The target is an SMI1/KNR4 family protein from Bacillaceae.

Target sequence: MNIEFEYSFKPISIQDINAFENKYKCSLPQDYKQFLLVNNGGKTNKRRKFKTSDETKEGNIISSIMLFFPLIDNDGVDLEKKYQQYNLGKIIPKNFFPIGEDPRSNLICMSLDGSDKGSIYHCEMDYFDYLKEGCELEQQHIRLIATSFSKFLNSLYEPHS

Starting minibinder: MSKEERLERVKKKLQFLKDNNFGRDDILDAFEEYMLYSGFTFEELKNAFFEVYGDLKEIFKGV

Folding the sequences together gives this model.
């Protein structure tokens, strides 16, 4: 992975990741785990823009991953809190795992299971308070970005390039 | 959700960016994306950003 970070959160170990996987009975893709060991979340220096797949009938979205969530952060947003809120709260599809957010607080999610395992999605939700209302996100607001985490990272480009 | 409620959520996001010292590029990314995808007018967004940041001069300098 050759993307520069402006900052990353406190480094974690493979034991931290294993503990998370055991606690939530989930299995993170190897390319994403390798990413977390190098950069426990954070903010990229330059390359952060992405375009959703052309296959969506609702048209493409061009956005950015403003923040990659750290595994666990006592004082801020992290993978654990987002997983508890959105996945265990049944707001996003059961196989989706939030990994970051865009400038409008929409989620970037990774599929952990099924035929689309490893795929990265944009979950557009800034126009409704899904957490307050406890409602499921509708399929028309879910757009494919990439078919793996590594492909997602490699597809990121600079704003205004 | 009403437009008023949606604008309050925008200001809440901006307050998060401000409290966590997110830089100019992040603030501009948010403004651009709200302009493109959220159905707000320029004046509505400008007023919401102004309410949180107070002075937009440095943020929009050179834009």

All structures and binding effects here are model predictions, and experiments might show something different.

## Glutamate at 13

In the binder's first helix, Lys13 forms a salt bridge with the target's Glu101 and hydrogen bonds to its Ser105 and Asp102 backbone. With glutamate in place of Lys13, does predicted binding go up, down or stay flat?

Down, sharply. No reliable binding arrangement emerges, probably because a negative charge now faces an acidic patch. The starting design remains the baseline.

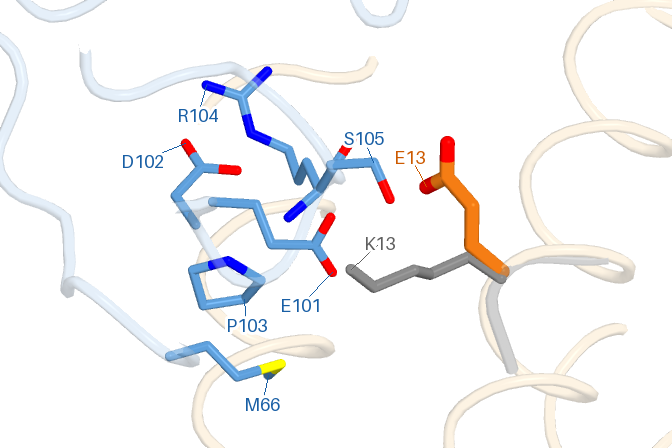
Glutamate in place of Lys13, overlaid on the earlier pose near the target's Glu101, Asp102 and Ser105, with old side chains gray, new ones orange and target residues blue. Each close-up shows one of several predicted models, with close polar atoms joined by dashes; the text follows the consensus of the predictions, so the two can differ.

## Positions 22 and 26

The binder's loop residue Phe22 rests against the target's Lys43 and Met66, while Asp26, in the second helix, pairs with that lysine. What should we expect from tryptophan in place of Phe22 and asparagine in place of Asp26?

Binding likely improves, and this candidate becomes the baseline. Trp22 keeps both contacts and reaches the target's Leu67, while Asn26 hydrogen bonds to Lys43. The larger ring may bury more hydrophobic surface, though either change could be responsible.

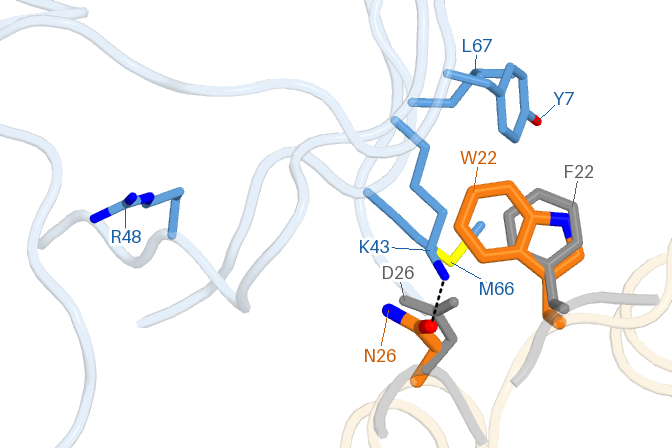
Tryptophan at 22 and asparagine at 26, with the target's Lys43, Met66 and Leu67.

## Positions 34 and 38

The binder's Tyr34, in the second helix, lies against the target's Arg104 and Asp126, and Ser38, in the following loop, hydrogen bonds to both. How do phenylalanine in place of Tyr34 and glutamine in place of Ser38 affect recognition?

Predicted recognition suffers badly. Phe34 keeps only Arg104, while Gln38 bonds to the target's Glu124 and Asp126 and touches Tyr127. Losing the tyrosine hydroxyl or crowding the serine's spot could each be costly.

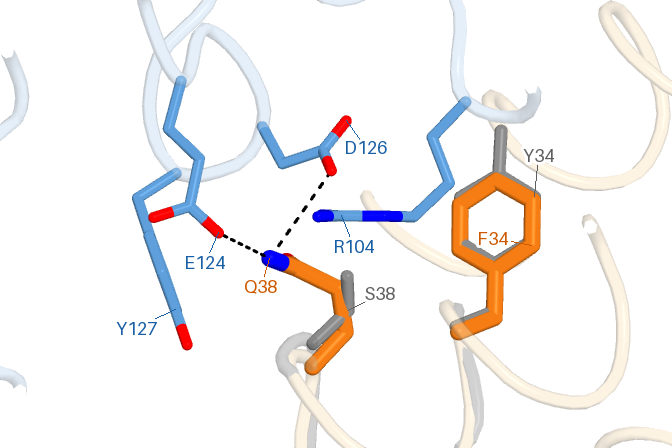
Phenylalanine at 34 and glutamine at 38, with the target's Arg104, Glu124, Asp126 and Tyr127.

## Positions 17 and 25

Leu17, in the binder's first helix, touches the target's Met66, and Asp25, in the second, touches its Arg47. How does a candidate with isoleucine in place of Leu17 and glutamate in place of Asp25 compare?

Its predicted affinity falls short of the baseline. Both residues keep their partners, and the binder's Ala30 loses touch with the target's Pro103, but the contacts offer no clear explanation.

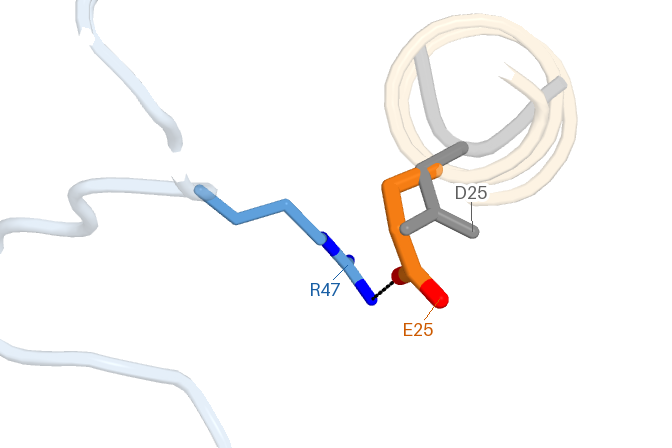
Glutamate in place of Asp25, beside the target's Arg47.

## Positions 1 and 29

The binder's terminal Met1 touches the target's Phe128. Asp29, in the second helix, forms a salt bridge with the target's Arg47 and sits against Pro103. How would phenylalanine in place of Met1 and asparagine in place of Asp29 change the interaction?

They are predicted to weaken it greatly. Phe1 spreads across the target's Asp126 through Asp129, and Asn29 gives up the salt bridge for hydrogen bonds to the target's Lys49 and Ser64. An acid may suit this basic neighborhood better, but the bulky terminus could also be at fault.

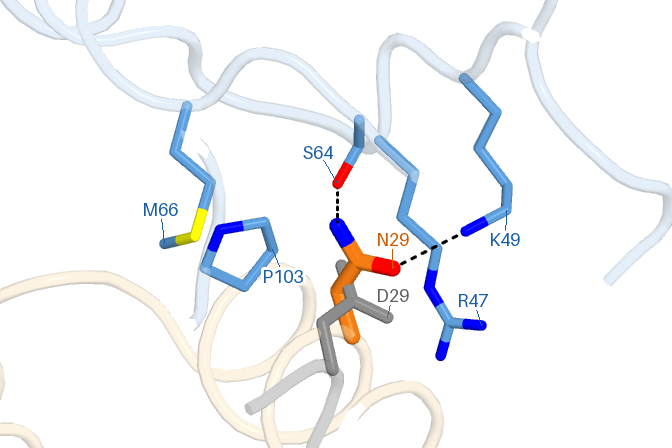
Asparagine in place of Asp29, among the target's Arg47, Lys49, Ser64 and Pro103.

## Positions 29 and 33

One turn beyond Asp29, the binder's Glu33 pairs with the target's Lys49, hydrogen bonds to Ser63 and lies against Pro103 and Arg104, close to the like-charged Asp102. Do glutamate in place of Asp29 and glutamine in place of Glu33 make a better or worse binder?

A better one, by prediction, and both changes join the baseline. Glu29 still touches the target's Arg47 and Pro103 and now bonds to Ser64. Gln33 keeps the Ser63 bond and adds one to the target's Ile62 backbone. Both salt bridges disappear, so the new hydrogen bonds and relief from repulsion may together outweigh them.

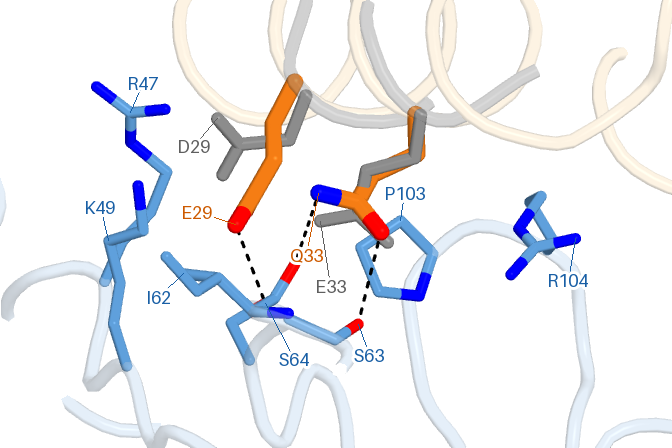
Glutamate at 29 and glutamine at 33, with the target's Arg47, Ile62, Ser63 and Ser64.

## Positions 6 and 29

Arg6, in the binder's first helix, only grazes the target's Asp126 and Tyr127, while Glu29 reaches its Arg47, Ser64 and Pro103. With threonine in place of both Arg6 and Glu29, which way does predicted binding move?

Far down, with no dependable pose. Threonine may be too short to replace glutamate, and its branched side chain suits helices poorly at either position.

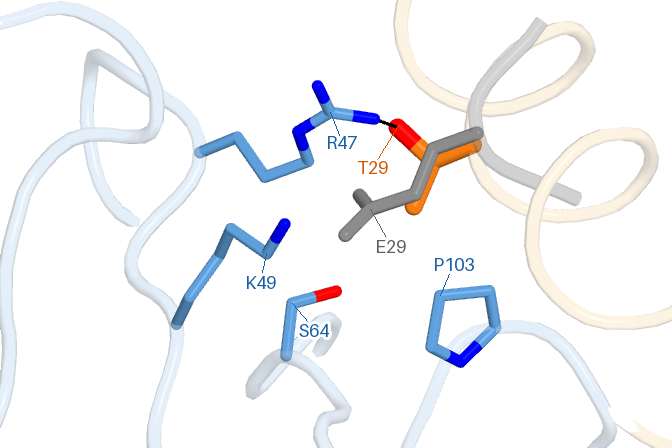
Threonine in place of Glu29, near the target's Arg47, Ser64 and Pro103.

## Tyrosine at 33

The binder's Gln33 hydrogen bonds to the target's Ser63 and Ile62 backbone. What is the expected result of tyrosine in place of Gln33?

Binding is likely comparable, so the baseline stays. The binder shifts, and Tyr33 lies against the target's Ile61 and Arg104 and bonds to Glu124 and Arg143. These gains may offset the loss of glutamine's bonds and of the Lys13 salt bridge.

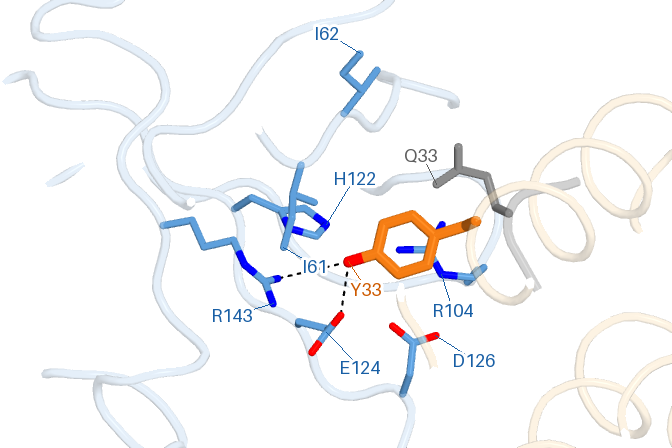
Tyrosine in place of Gln33, with the target's Ile61, Arg104, Glu124 and Arg143.

## Leucine at 13

The binder's Lys13 still engages the target's Glu101, Asp102 and Ser105, and also touches Pro103. What does leucine in place of Lys13 do to recognition?

Recognition is predicted to suffer. Leu13 touches only the target's Arg104 and cannot make lysine's polar bonds. Neutral leucine costs less than glutamate did on the starting design, which fits a site that prefers positive charge.

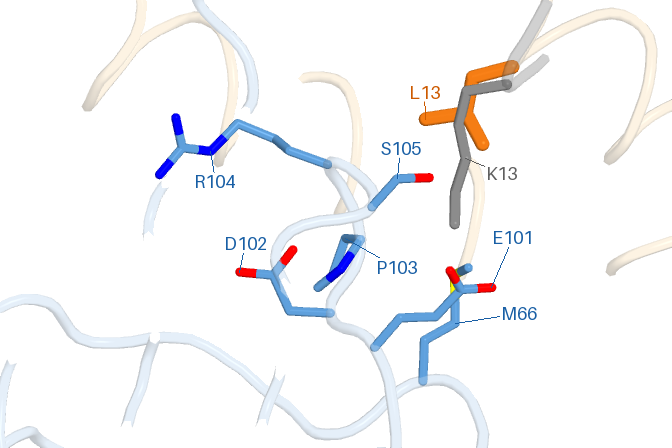
Leucine in place of Lys13, beside the target's Glu101, Asp102, Arg104 and Ser105.

## Positions 6 and 33

The binder's Arg6 brushes the target's Asp126 and Tyr127, and Gln33 bonds to its Ile62 and Ser63. How does affinity compare with lysine in place of Arg6 and tyrosine in place of Gln33?

In the model it matches the baseline closely, and neither change is kept. The pose shifts again, with Lys6 against the target's Tyr127 and Tyr33 bonding to Glu124. Tyrosine alone fared similarly, so lysine seems to make little difference.

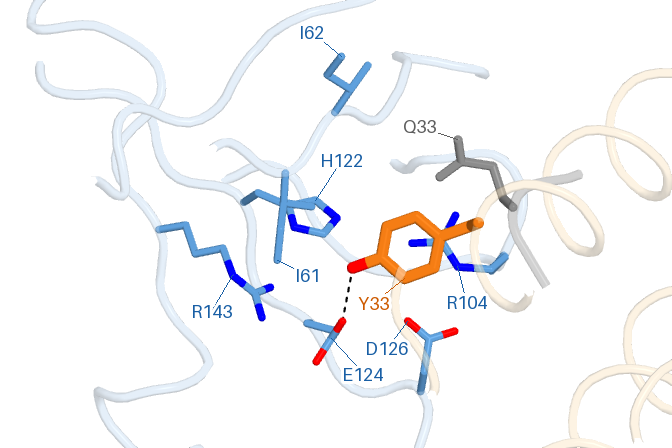
Tyrosine at 33, shown with the target's Ile61, Arg104 and Glu124.

## Revisiting 34 and 38

The binder's Tyr34 leans on the target's Arg104, and Ser38 bonds to both Arg104 and Asp126. How would phenylalanine in place of Tyr34 and asparagine in place of Ser38 alter the interaction?

They would weaken it severely, the model suggests. Both residues keep those contacts, though the binder's Lys13 and Gln33 lose their bonds to the target's backbone. Phe34 is common to both candidates at this pair, but each also enlarges Ser38, so the cause stays open.

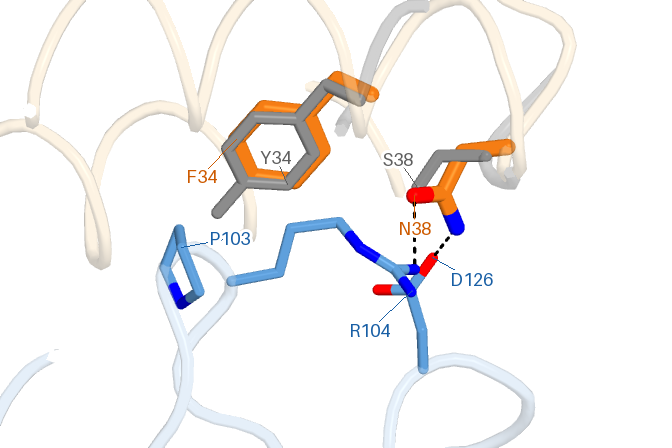
Phenylalanine at 34 and asparagine at 38, with the target's Arg104 and Asp126.

## Glutamine at 37

Late in the binder's second helix, Tyr37 lies against the target's Ile61 and Arg104 and bonds to the Ile62 backbone. Does glutamine in place of Tyr37 give a better or worse binder?

A much worse one is predicted. Gln37 keeps the backbone bond and adds bonds to the target's Arg104 and Tyr127, but loses the ring's packing. Extra hydrogen bonds apparently cannot replace that broad surface.

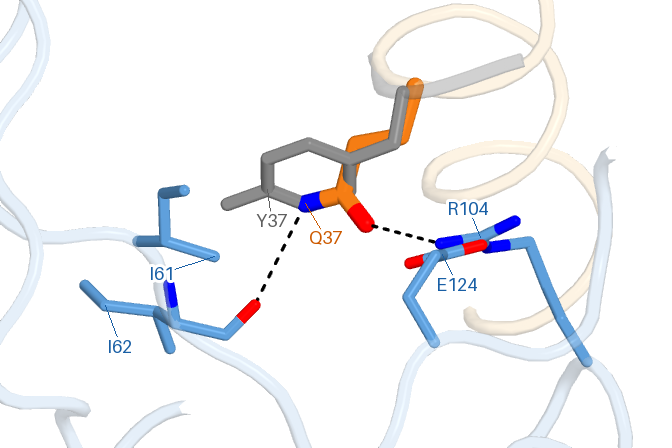
Glutamine in place of Tyr37, with the target's Ile61, Ile62 and Arg104.

## Positions 37 and 38

The binder's Tyr37 and Ser38 both contact the target's Arg104, with the ring also covering Ile61 and the serine bonding to Asp126. With tryptophan in place of Tyr37 and glutamine in place of Ser38, is predicted binding up, down or flat?

Down. The binder shifts, Trp37 settles against the target's Glu58, Ile61 and Ile62, and Gln38 turns to Glu124 and Tyr127. Both let go of Arg104, suggesting that the larger pair fits less well.

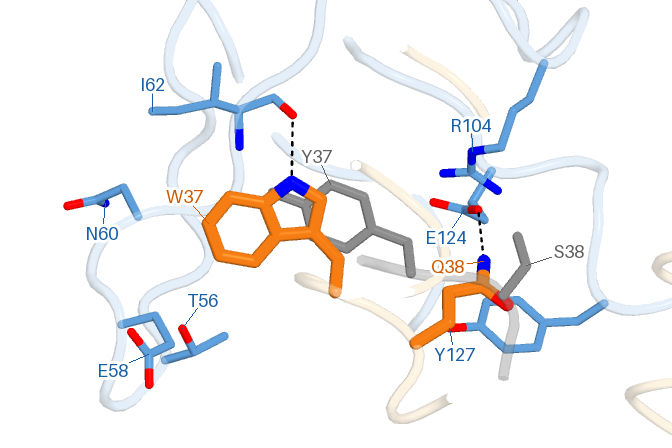
Tryptophan at 37 and glutamine at 38, with the target's Glu58, Ile62, Arg104 and Glu124.

## Positions 5 and 29

Glu5, in the binder's first helix, hardly reaches the target's Lys132, while Glu29 touches its Arg47 and bonds to Ser64. What should we expect from isoleucine in place of Glu5 and arginine in place of Glu29?

Binding is likely much impaired, and no trustworthy pose appears. Arginine plausibly repels the target's Arg47 and Lys49, although isoleucine may contribute.

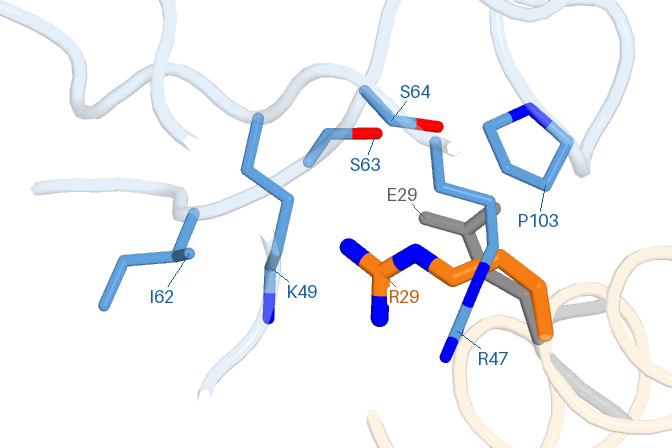
Arginine in place of Glu29, overlaid on the earlier pose near the target's Arg47, Lys49 and Ser64.

## Positions 33 and 34

The binder's Gln33 and Tyr34 both rest on the target's Arg104, with the glutamine also bonding to Ile62 and Ser63. How does recognition respond to lysine in place of Gln33 and leucine in place of Tyr34?

It suffers heavily in the prediction, which finds no convincing placement. A positive charge beside the target's Arg104 and the loss of an aromatic ring are both possible causes.

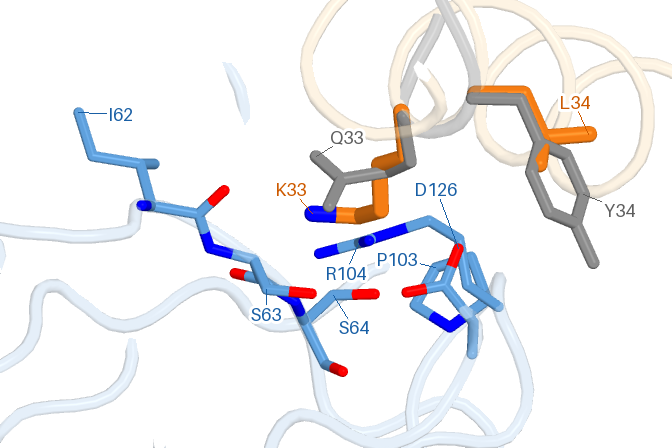
Lysine at 33 and leucine at 34, overlaid on the earlier pose near the target's Ile62, Ser63 and Arg104.

## Valine at 30

Ala30, in the binder's second helix, makes only glancing contact with the target's Pro103. How does valine in place of Ala30 compare in affinity?

It is predicted to outperform the baseline and is carried forward. Val30 nestles against the target's Met66 and Pro103. Its extra methyl groups probably fill a hydrophobic gap, outweighing lost contacts at the binder's Arg9, Leu17 and Trp22.

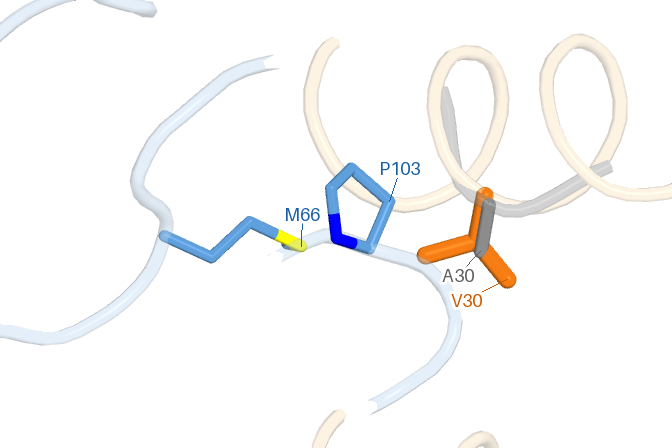
Valine in place of Ala30, beside the target's Met66 and Pro103.

## Positions 1 and 37

The binder's Met1 touches the target's Tyr127 and Phe128, while Tyr37 engages its Ile61, Ile62 and Arg104. What would proline in place of Met1 and serine in place of Tyr37 do to the interaction?

They are expected to weaken it greatly. Pro1 keeps the terminal contacts and adds the target's Asp129, but Ser37 retains only Arg104. The missing ring is the likelier cause, given glutamine's result there, though proline is never tested alone.

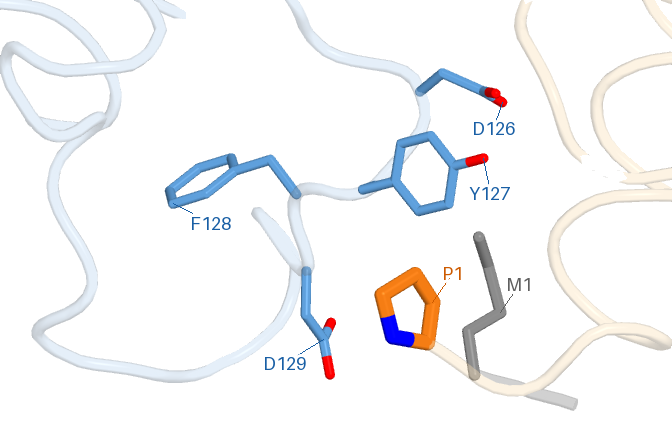
Proline in place of Met1, with the target's Tyr127, Phe128 and Asp129.

## What the target wants

The best design carries Trp22, Asn26, Glu29, Val30 and Gln33. It has a confidently modelled interface and is predicted to bind far better than the start.

Final sequence: MSKEERLERVKKKLQFLKDNNWGRDNILEVFEQYMLYSGFTFEELKNAFFEVYGDLKEIFKGV

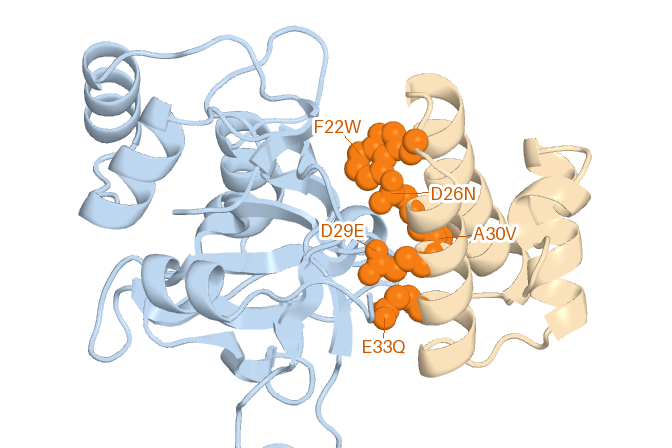
The final complex, with the target pale blue, the binder pale orange and side chains that differ from the start as orange spheres.

The predictions favor a positive side chain at binder position 13, facing the target's Glu101 and Asp102, and an aromatic ring at 37, against its Ile61 and Arg104. They also favor hydrophobic packing around the target's Met66, from valine at 30 and probably tryptophan at 22, which arrives together with Asn26.

Near the target's Arg47 and Ser64, the preferred binder pairing is glutamate at 29 with neutral glutamine at 33, where tyrosine does about as well. The binder's Tyr34 and small Ser38 seem best retained, though neither is changed alone.

The predictions argue against an acid or leucine at binder position 13 and against removing the ring at 37. On evidence from paired changes only, they also discourage positive charge at 29 or 33 and larger side chains at 38. Extra contacts alone are no guarantee of better predicted binding.